Researcher: The target is recombination protein NinB.

Target sequence: MQKCTCDFLHSAVSVKEAPVDGIKLHRGNFAAIGQQVQPLLDAGQCFRLQVKPWREKRSLSQNALSHMWYTEISEYLIARGKTFATPEWVKDAMKHTYLGYESKDRVDVVSGEVTTVQSLRHTSELEIGEMYIFLCKVEAWAMNIGCHLTIPSDSQYQKLREAQDA

Starting binder sequence: QSLKEIVREKYTLEELKAGLFALLMQIIDAEENGLTELDYEGLHFSAEQVKQFKEIFEKLHKKFGLEEDYVEAAAKLIKIFQQN

Computed backbone of the complex, before any changes:
Amino acid sequence: MQKCTCDFLHSAVSVKEAPVDGIKLHRGNFAAIGQQVQPLLDAGQCFRLQVKPWREKRSLSQNALSHMWYTEISEYLIARGKTFATPEWVKDAMKHTYLGYESKDRVDVVSGEVTTVQSLRHTSELEIGEMYIFLCKVEAWAMNIGCHLTIPSDSQYQKLREAQDA
Amino acid sequence: QSLKEIVREKYTLEELKAGLFALLMQIIDAEENGLTELDYEGLHFSAEQVKQFKEIFEKLHKKFGLEEDYVEAAAKLIKIFQQN
């Protein structure tokens, strides 16, 4: 390994130096990758090599984000003594409360008023905009109780939010 | 006709869950913001009434989640609403 191509003392192949998702291997870069590794092999180092079919990186879907949020809200509530609040409980609470109302106010069964809350919709059946509104309501409630949800910058939700603000 | 019979006849399980979850989420919100009382759907509930709501939910969460469990919880909650 040449000293002039990297910080010498930290030039060993490590997780810090490798991309999180690995390197896209193709005919154009195979030799270059070999040249980068060759000096370490010549120095007597051995490595575990994994070769997997390459998949293009995909943004986090709104549905996938919702499940991450159910877990985050669950952990927050359980840490504050609400041991009933499993991720499944949170999912049910959010869906029953916020899903299935399109143009109506929430009907309060507890008040004794006649309710017309209809069939609970599956999130897989929601259009992108409907799912975005659902996630906004979930985030708002979590924020009100002090639970700061993780919003990955490359998520579809964040992209939709930035587009709406633009 | 008992309140449980009325609830059973008027509401689906999904409708009962929607009302119960909505109320419980508002109780959680009030509690996490340091409140002991609750304003909900234009009604004001005292700290004692909120305590009664919490007891009903605690009992419901210990059951098997059958439709009758939700009917019973809803009937008890409606009774408290009628006091206001």

Modeller: All structures and outcomes here are computed predictions, not laboratory measurements.

Researcher: What do A18Q, F21I and H61M do to the starting binder?

Modeller: Predicted affinity is lower. In the binder's second helix, Phe21 lies against target Trp89, Asp92, Ala93 and His96, whereas Ile21 misses Trp89. Gln18 keeps target His96, and Met61, in the third helix, keeps target Phe84. The binder shifts, so its Glu14 and Lys17 lose His96 and its Met25 loses Tyr98, although its Ile28 gains Phe84 and Trp89. No single mutation can be blamed, and the starting design stays.

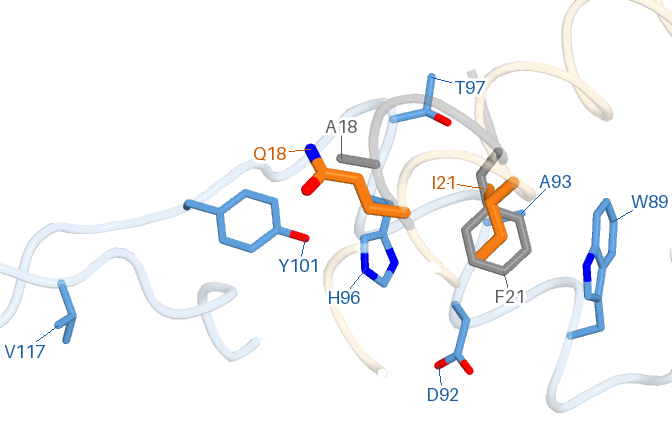
F21I and A18Q, with old side chains gray, new ones orange, and target residues including Trp89, Asp92 and His96 blue. Dashes in these pictures mark polar contacts in a single prediction; the description keeps to bonds found in a majority of the models.

Researcher: What about D29W, also in the second helix?

Modeller: This mutant is predicted to bind better. Asp29 only grazes target Trp141, Asn144 and Ile145, while Trp29 rests against Asn144 and Ile145. A broad ring probably covers this partly nonpolar patch better than a short, charged side chain. Elsewhere, binder Glu14 gains packing with target Tyr101, and binder Ala18 loses target His96. D29W is carried forward.

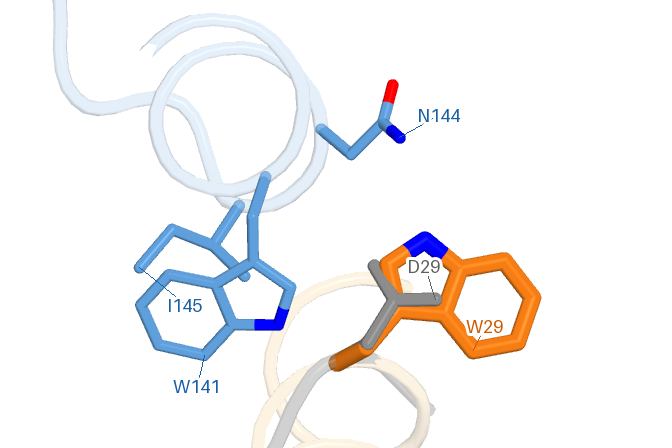
D29W beside target Trp141, Asn144 and Ile145.

Researcher: On that background, how do K17R, E32Q and N33A fare?

Modeller: Predicted affinity is far lower, and the mutant has no reliable placement on the target. Beforehand, binder Lys17 touches target His96, Glu32 forms salt bridges with target Arg80 and Lys82, and Asn33 hydrogen-bonds to the backbone of target Asn144. Glutamine lacks the charge and alanine lacks the hydrogen-bonding side chain. Either loss could matter, but their effects cannot be separated.

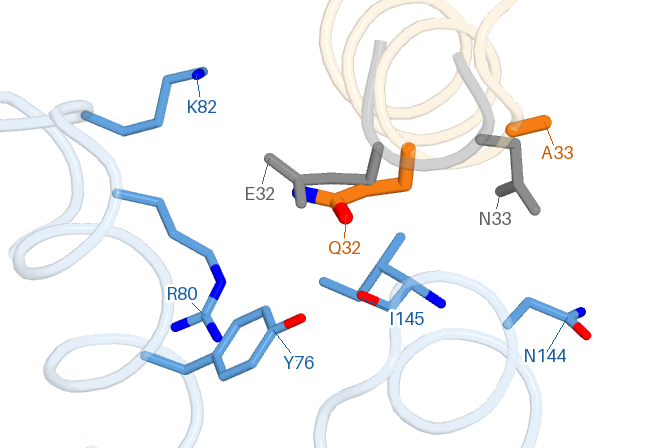
E32Q and N33A near target Arg80, Lys82, Asn144 and Ile145.

Researcher: And E14N, F21L and L24F?

Modeller: The mutant is predicted to bind much worse than the best design so far. Asn14 keeps the backbone hydrogen bond to target Tyr101, and Phe24 meets target Phe84 and Trp89 just as Leu24 does. Leu21 loses target Asp92, while binder His61 gains target Trp89. These modest differences do not explain so large a drop.

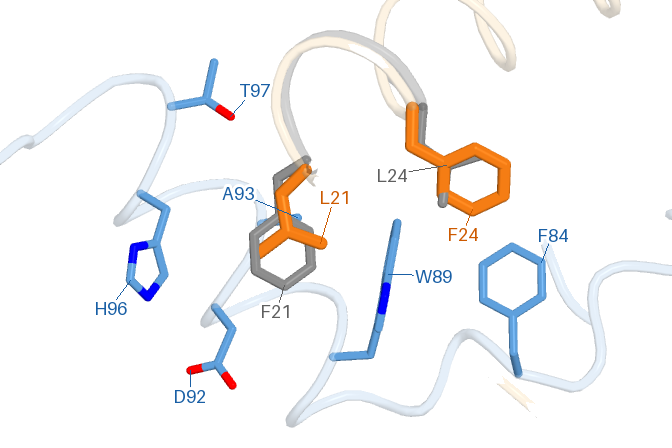
F21L and L24F with target Phe84, Trp89, Asp92 and His96.

Researcher: What happens with F21A, L24K and N33G?

Modeller: Predicted affinity is much lower, with no dependable bound arrangement. Lys24 puts a charge where leucine meets the rings of target Phe84 and Trp89, which may be costly. Gly33 gives up the side chain that bonds to target Asn144 and may loosen the helix. Ala21 removes a ring, but its own effect cannot be read from this combination.

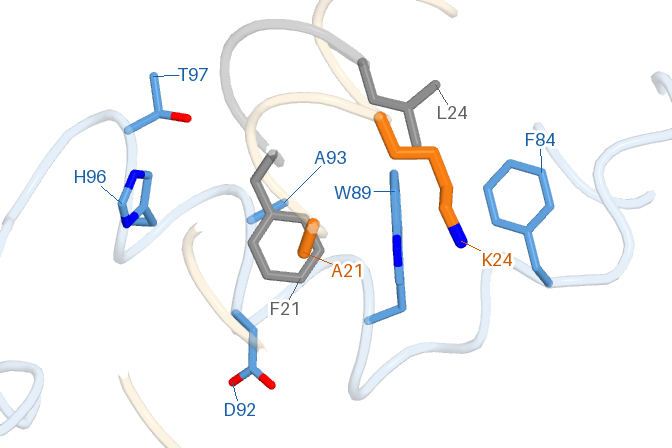
F21A and L24K near target Phe84, Trp89, Ala93 and His96.

Researcher: Suppose the mutations are E14D, A18K and E31R.

Modeller: That mutant is predicted to bind far worse, and where it would sit is uncertain. In the best design so far, Glu14 and Ala18 lie against target Tyr101, and Glu31 pairs with target Lys82. Arg31 would replace that attraction with like charges, Lys18 adds bulk and charge, and Asp14 has a shorter reach. Any of these might contribute.

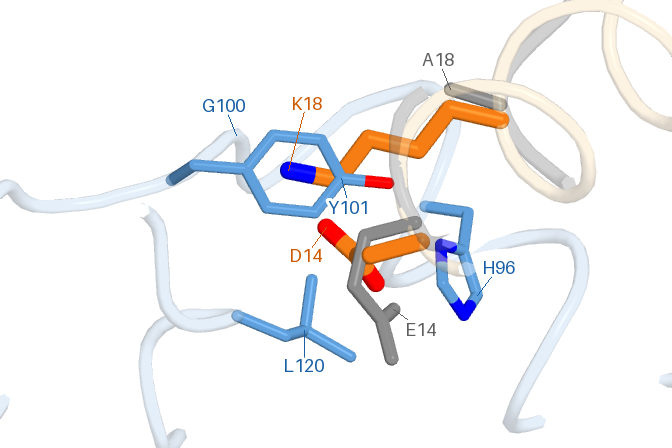
E14D and A18K, overlaid on the earlier design's pose, with target His96, Tyr101 and Leu120.

Researcher: What does E15Q do alone?

Modeller: It gives lower predicted affinity. Glutamate and glutamine at this second-helix position both just brush target Tyr101. The mutation removes a negative charge while keeping nearly the same shape, but the contacts offer no explanation for the result.

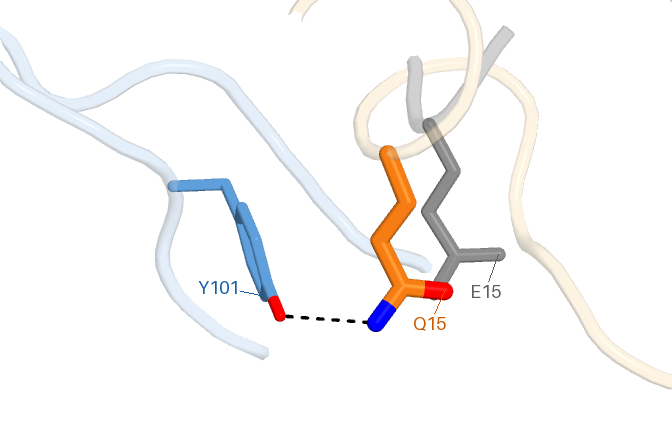
E15Q beside target Tyr101.

Researcher: How about E31R, N33I and H61N?

Modeller: Predicted affinity is far lower, and no trustworthy complex emerges. The original residues supply a salt bridge to target Lys82, a hydrogen bond to target Asn144 and packing against target Phe84, respectively. Arginine reverses the charge, isoleucine's side chain cannot hydrogen-bond, and asparagine has no ring. E31R again appears in a large loss, though again with other mutations.

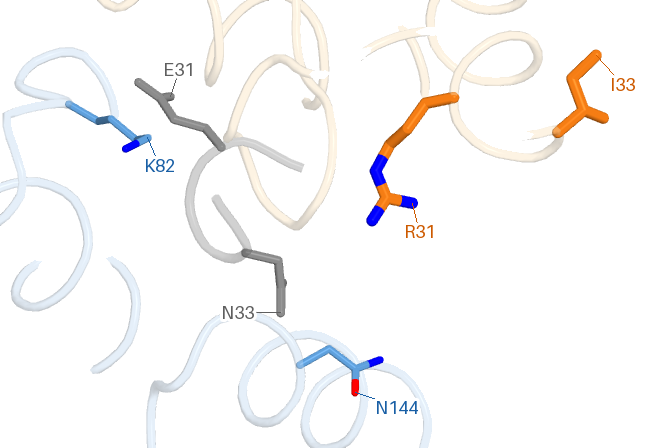
N33I and E31R, superimposed on the earlier design's pose, with target Lys82 and Asn144.

Researcher: What is the effect of M25V, in the middle of the second helix?

Modeller: This mutant is predicted to bind much worse. Met25 reaches target Ala93, Met94, Thr97, Tyr98 and Trp141, of which Val25 retains only Trp141. Binder Trp29 also loses target Asn144, while binder Ile28 gains target Trp89. Because the mutation stands alone, the loss traces to position 25. Methionine's long, flexible side chain apparently fills a largely nonpolar recess that short, branched valine cannot.

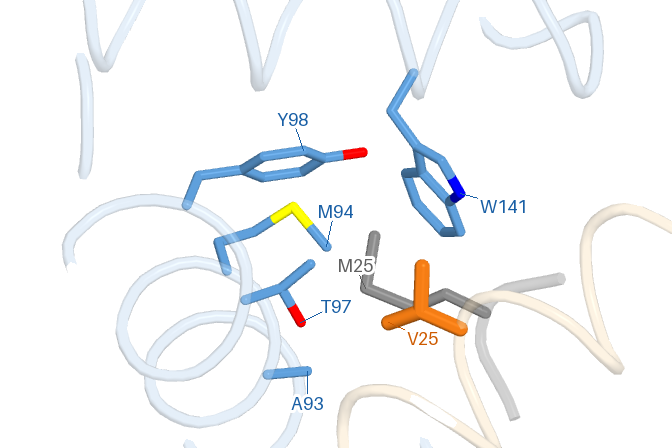
M25V among target Ala93, Met94, Thr97, Tyr98 and Trp141.

Researcher: And F21Y, I28K and E32R together?

Modeller: Predicted affinity is much lower, leaving the new contacts undetermined. Binder Ile28 lies against target Lys82 and Trp141, and binder Glu32 pairs with target Arg80 and Lys82. Putting positive charges at both positions plausibly repels that basic patch. Tyr21 also adds a hydroxyl to the ring beside target Trp89 and Asp92, with unknown effect.

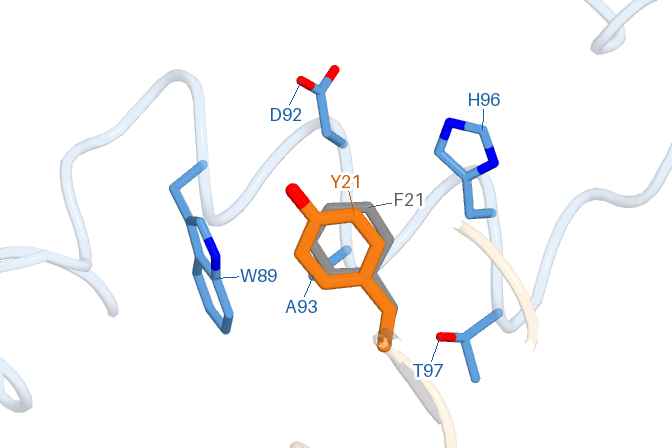
F21Y, placed on the earlier design's pose, with target Trp89, Asp92, Ala93 and His96.

Researcher: What if I28K comes with A22G and E32Y?

Modeller: The mutant is predicted to bind far worse and finds no convincing position. Lys28 again brings positive charge toward target Lys82, while Tyr32 cannot form glutamate's salt bridges. Ala22 has only a glancing contact with target Thr97, but glycine could destabilize the binder's helix. The blame cannot be assigned to I28K alone.

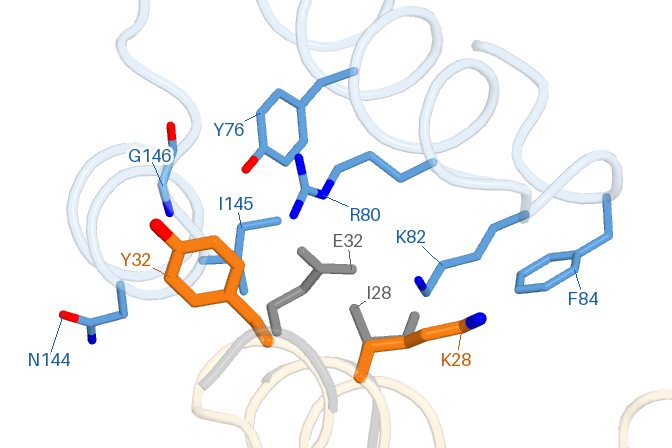
E32Y and I28K, overlaid on the earlier design's pose, with target Arg80, Lys82, Phe84 and Ile145.

Researcher: How does K17Y compare with the best design so far?

Modeller: Its predicted affinity is lower. Lys17, early in the second helix, leans on target His96, and Tyr17 does the same. The aromatic ring gains no new partner, and the contacts do not reveal why it fares worse.

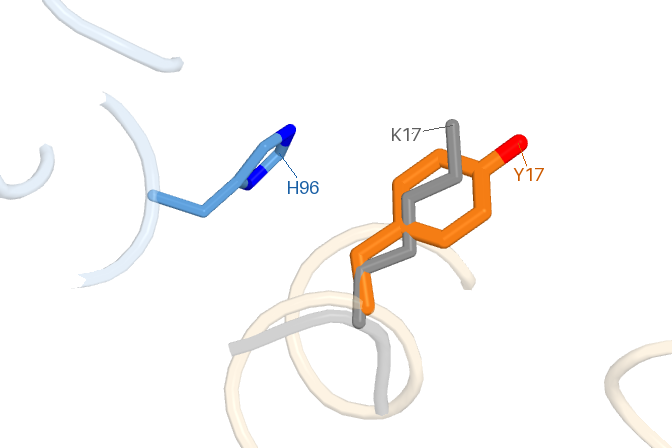
K17Y beside target His96.

Researcher: What comes of F21V, I28N and E32D?

Modeller: Predicted affinity is far lower, and the bound geometry is unresolved. Asn28 puts a polar amide where isoleucine meets target Trp141. Asp32 keeps its charge but may be too short to engage target Arg80, Lys82 and Ile145 in the same way. Val21 replaces the ring next to target Trp89 with a branched residue that suits helices poorly. These remain possibilities, since none is isolated.

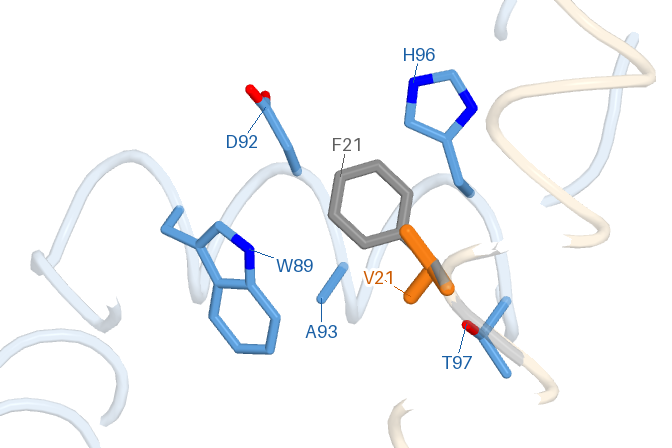
F21V, superimposed on the earlier design's pose, with target Trp89, Asp92, Ala93 and His96.

Researcher: And I28A by itself?

Modeller: It is predicted to bind worse. Ala28 keeps target Lys82 but no longer reaches Trp141, suggesting that nonpolar bulk is useful here. The binder also moves. Its Glu14 trades packing with target Tyr101 for Leu120 and a hydrogen bond to Ser119, and its Glu15 meets target Gln118. Meanwhile, its Lys17 loses target His96 and its Phe21 loses target Asp92. The best design so far still carries only D29W.

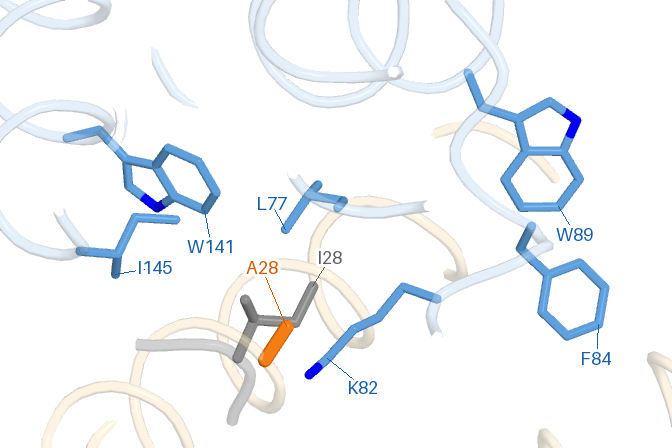
I28A with target Leu77, Lys82, Phe84, Trp89, Trp141 and Ile145.

Researcher: What happens with E15Q, F21A and F64N?

Modeller: Predicted affinity is much higher. Gln15 now settles against target Tyr101, and Ala21 keeps target Trp89 and Ala93 while giving up Asp92 and His96. Binder position 64, in a loop, has no consistent target contact with either side chain. Binder Glu14 leaves target Tyr101 to hydrogen-bond with Ser119 and pack against Leu120, and binder Ala18 gains target Asp92. Binder Lys17 and Met25 lose target His96 and Tyr98, respectively.

A smaller residue at 21 may let the helix seat differently in this setting. Yet E15Q alone lowers predicted affinity, and F21A also occurs in a much poorer mutant, so the credit belongs to the combination. All three mutations are carried forward with D29W.

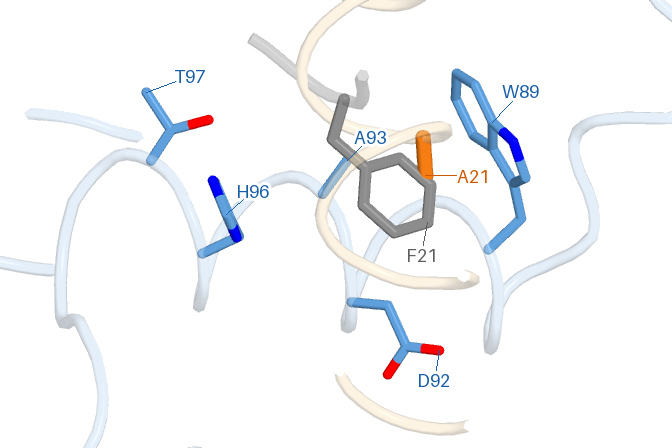
F21A beside target Trp89, Asp92, Ala93, His96 and Thr97.

Researcher: From there, what does K17N do?

Modeller: Predicted affinity is about the same. Lys17 now only skims target Asp92, and Asn17 makes no lasting contact, so there is probably little to lose. The best design so far keeps Lys17.

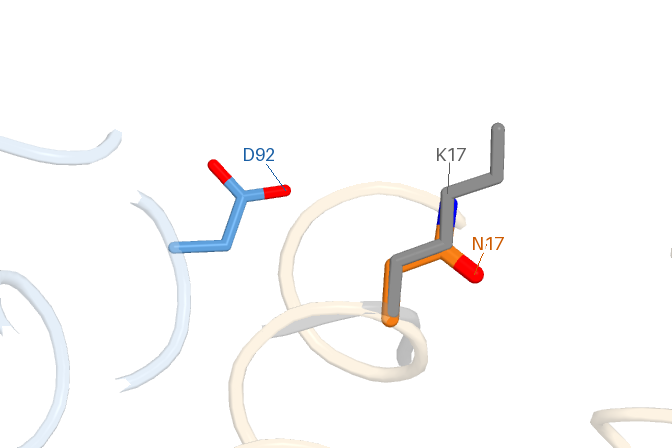
K17N near target Asp92.

Researcher: What about E14R, L24V and E32I?

Modeller: This mutant is predicted to bind worse. Arg14 forms a salt bridge with target Asp92 but gives up Glu14's hydrogen bonds to target Ser119 and the Leu120 backbone. Val24 still touches target Phe84 and Trp89, and Ile32 still touches target Ile145. Binder Trp29 gains target Ile145, while binder Ala18 loses target Leu120. The new salt bridge may not repay the lost strand contacts, though the other two mutations could also contribute.

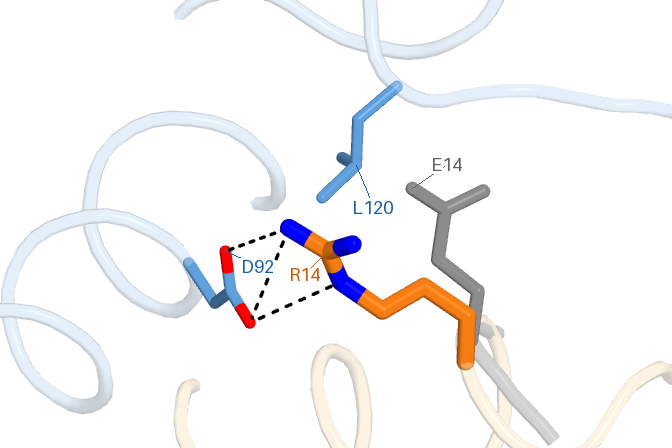
E14R, with the old binder overlaid on the new pose, near target Asp92 and Leu120.

Researcher: Which design is best overall?

Modeller: The one carrying E15Q, F21A, D29W and F64N. It is predicted to bind far better than the start, and its interface is modelled with confidence.

Final sequence: QSLKEIVREKYTLEQLKAGLAALLMQIIWAEENGLTELDYEGLHFSAEQVKQFKEIFEKLHKKNGLEEDYVEAAAKLIKIFQQN

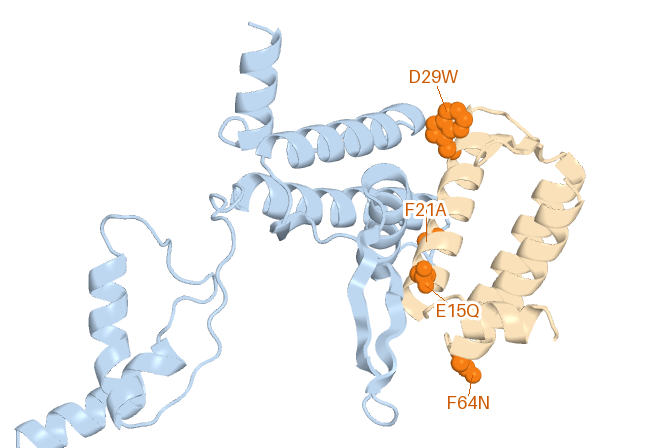
The whole final complex, with the target pale blue, the binder pale orange and side chains that differ from the start as orange spheres.

Researcher: What does this target want from a binder?

Modeller: The predictions favor one main helix with a nonpolar center and polar ends. Single mutations give the clearest evidence: long, flexible Met25 reaching target Ala93, Met94, Thr97 and Trp141, bulky Ile28 beside target Lys82 and Phe84, and aromatic Trp29 against target Trp141 and Asn144. Binder Leu24 covers target Phe84 and Trp89, with binder His61 also meeting Phe84. A small Ala21 is favored together with Gln15 and Asn64.

At one end of the helix, Glu14 hydrogen-bonds to the target strand at Ser119 and Leu120. At the other, Glu31 pairs with target Lys82, Glu32 rests on target Ile145, and Asn33 hydrogen-bonds to target Asn144. Support for these residues comes only from contacts and combined mutations.

The predictions disfavor shortening binder positions 25 or 28 and placing tyrosine at 17. Less certainly, they disfavor positive charge at 24, facing the target's aromatic rings, or at 28, 31 and 32, near its basic Arg80 and Lys82.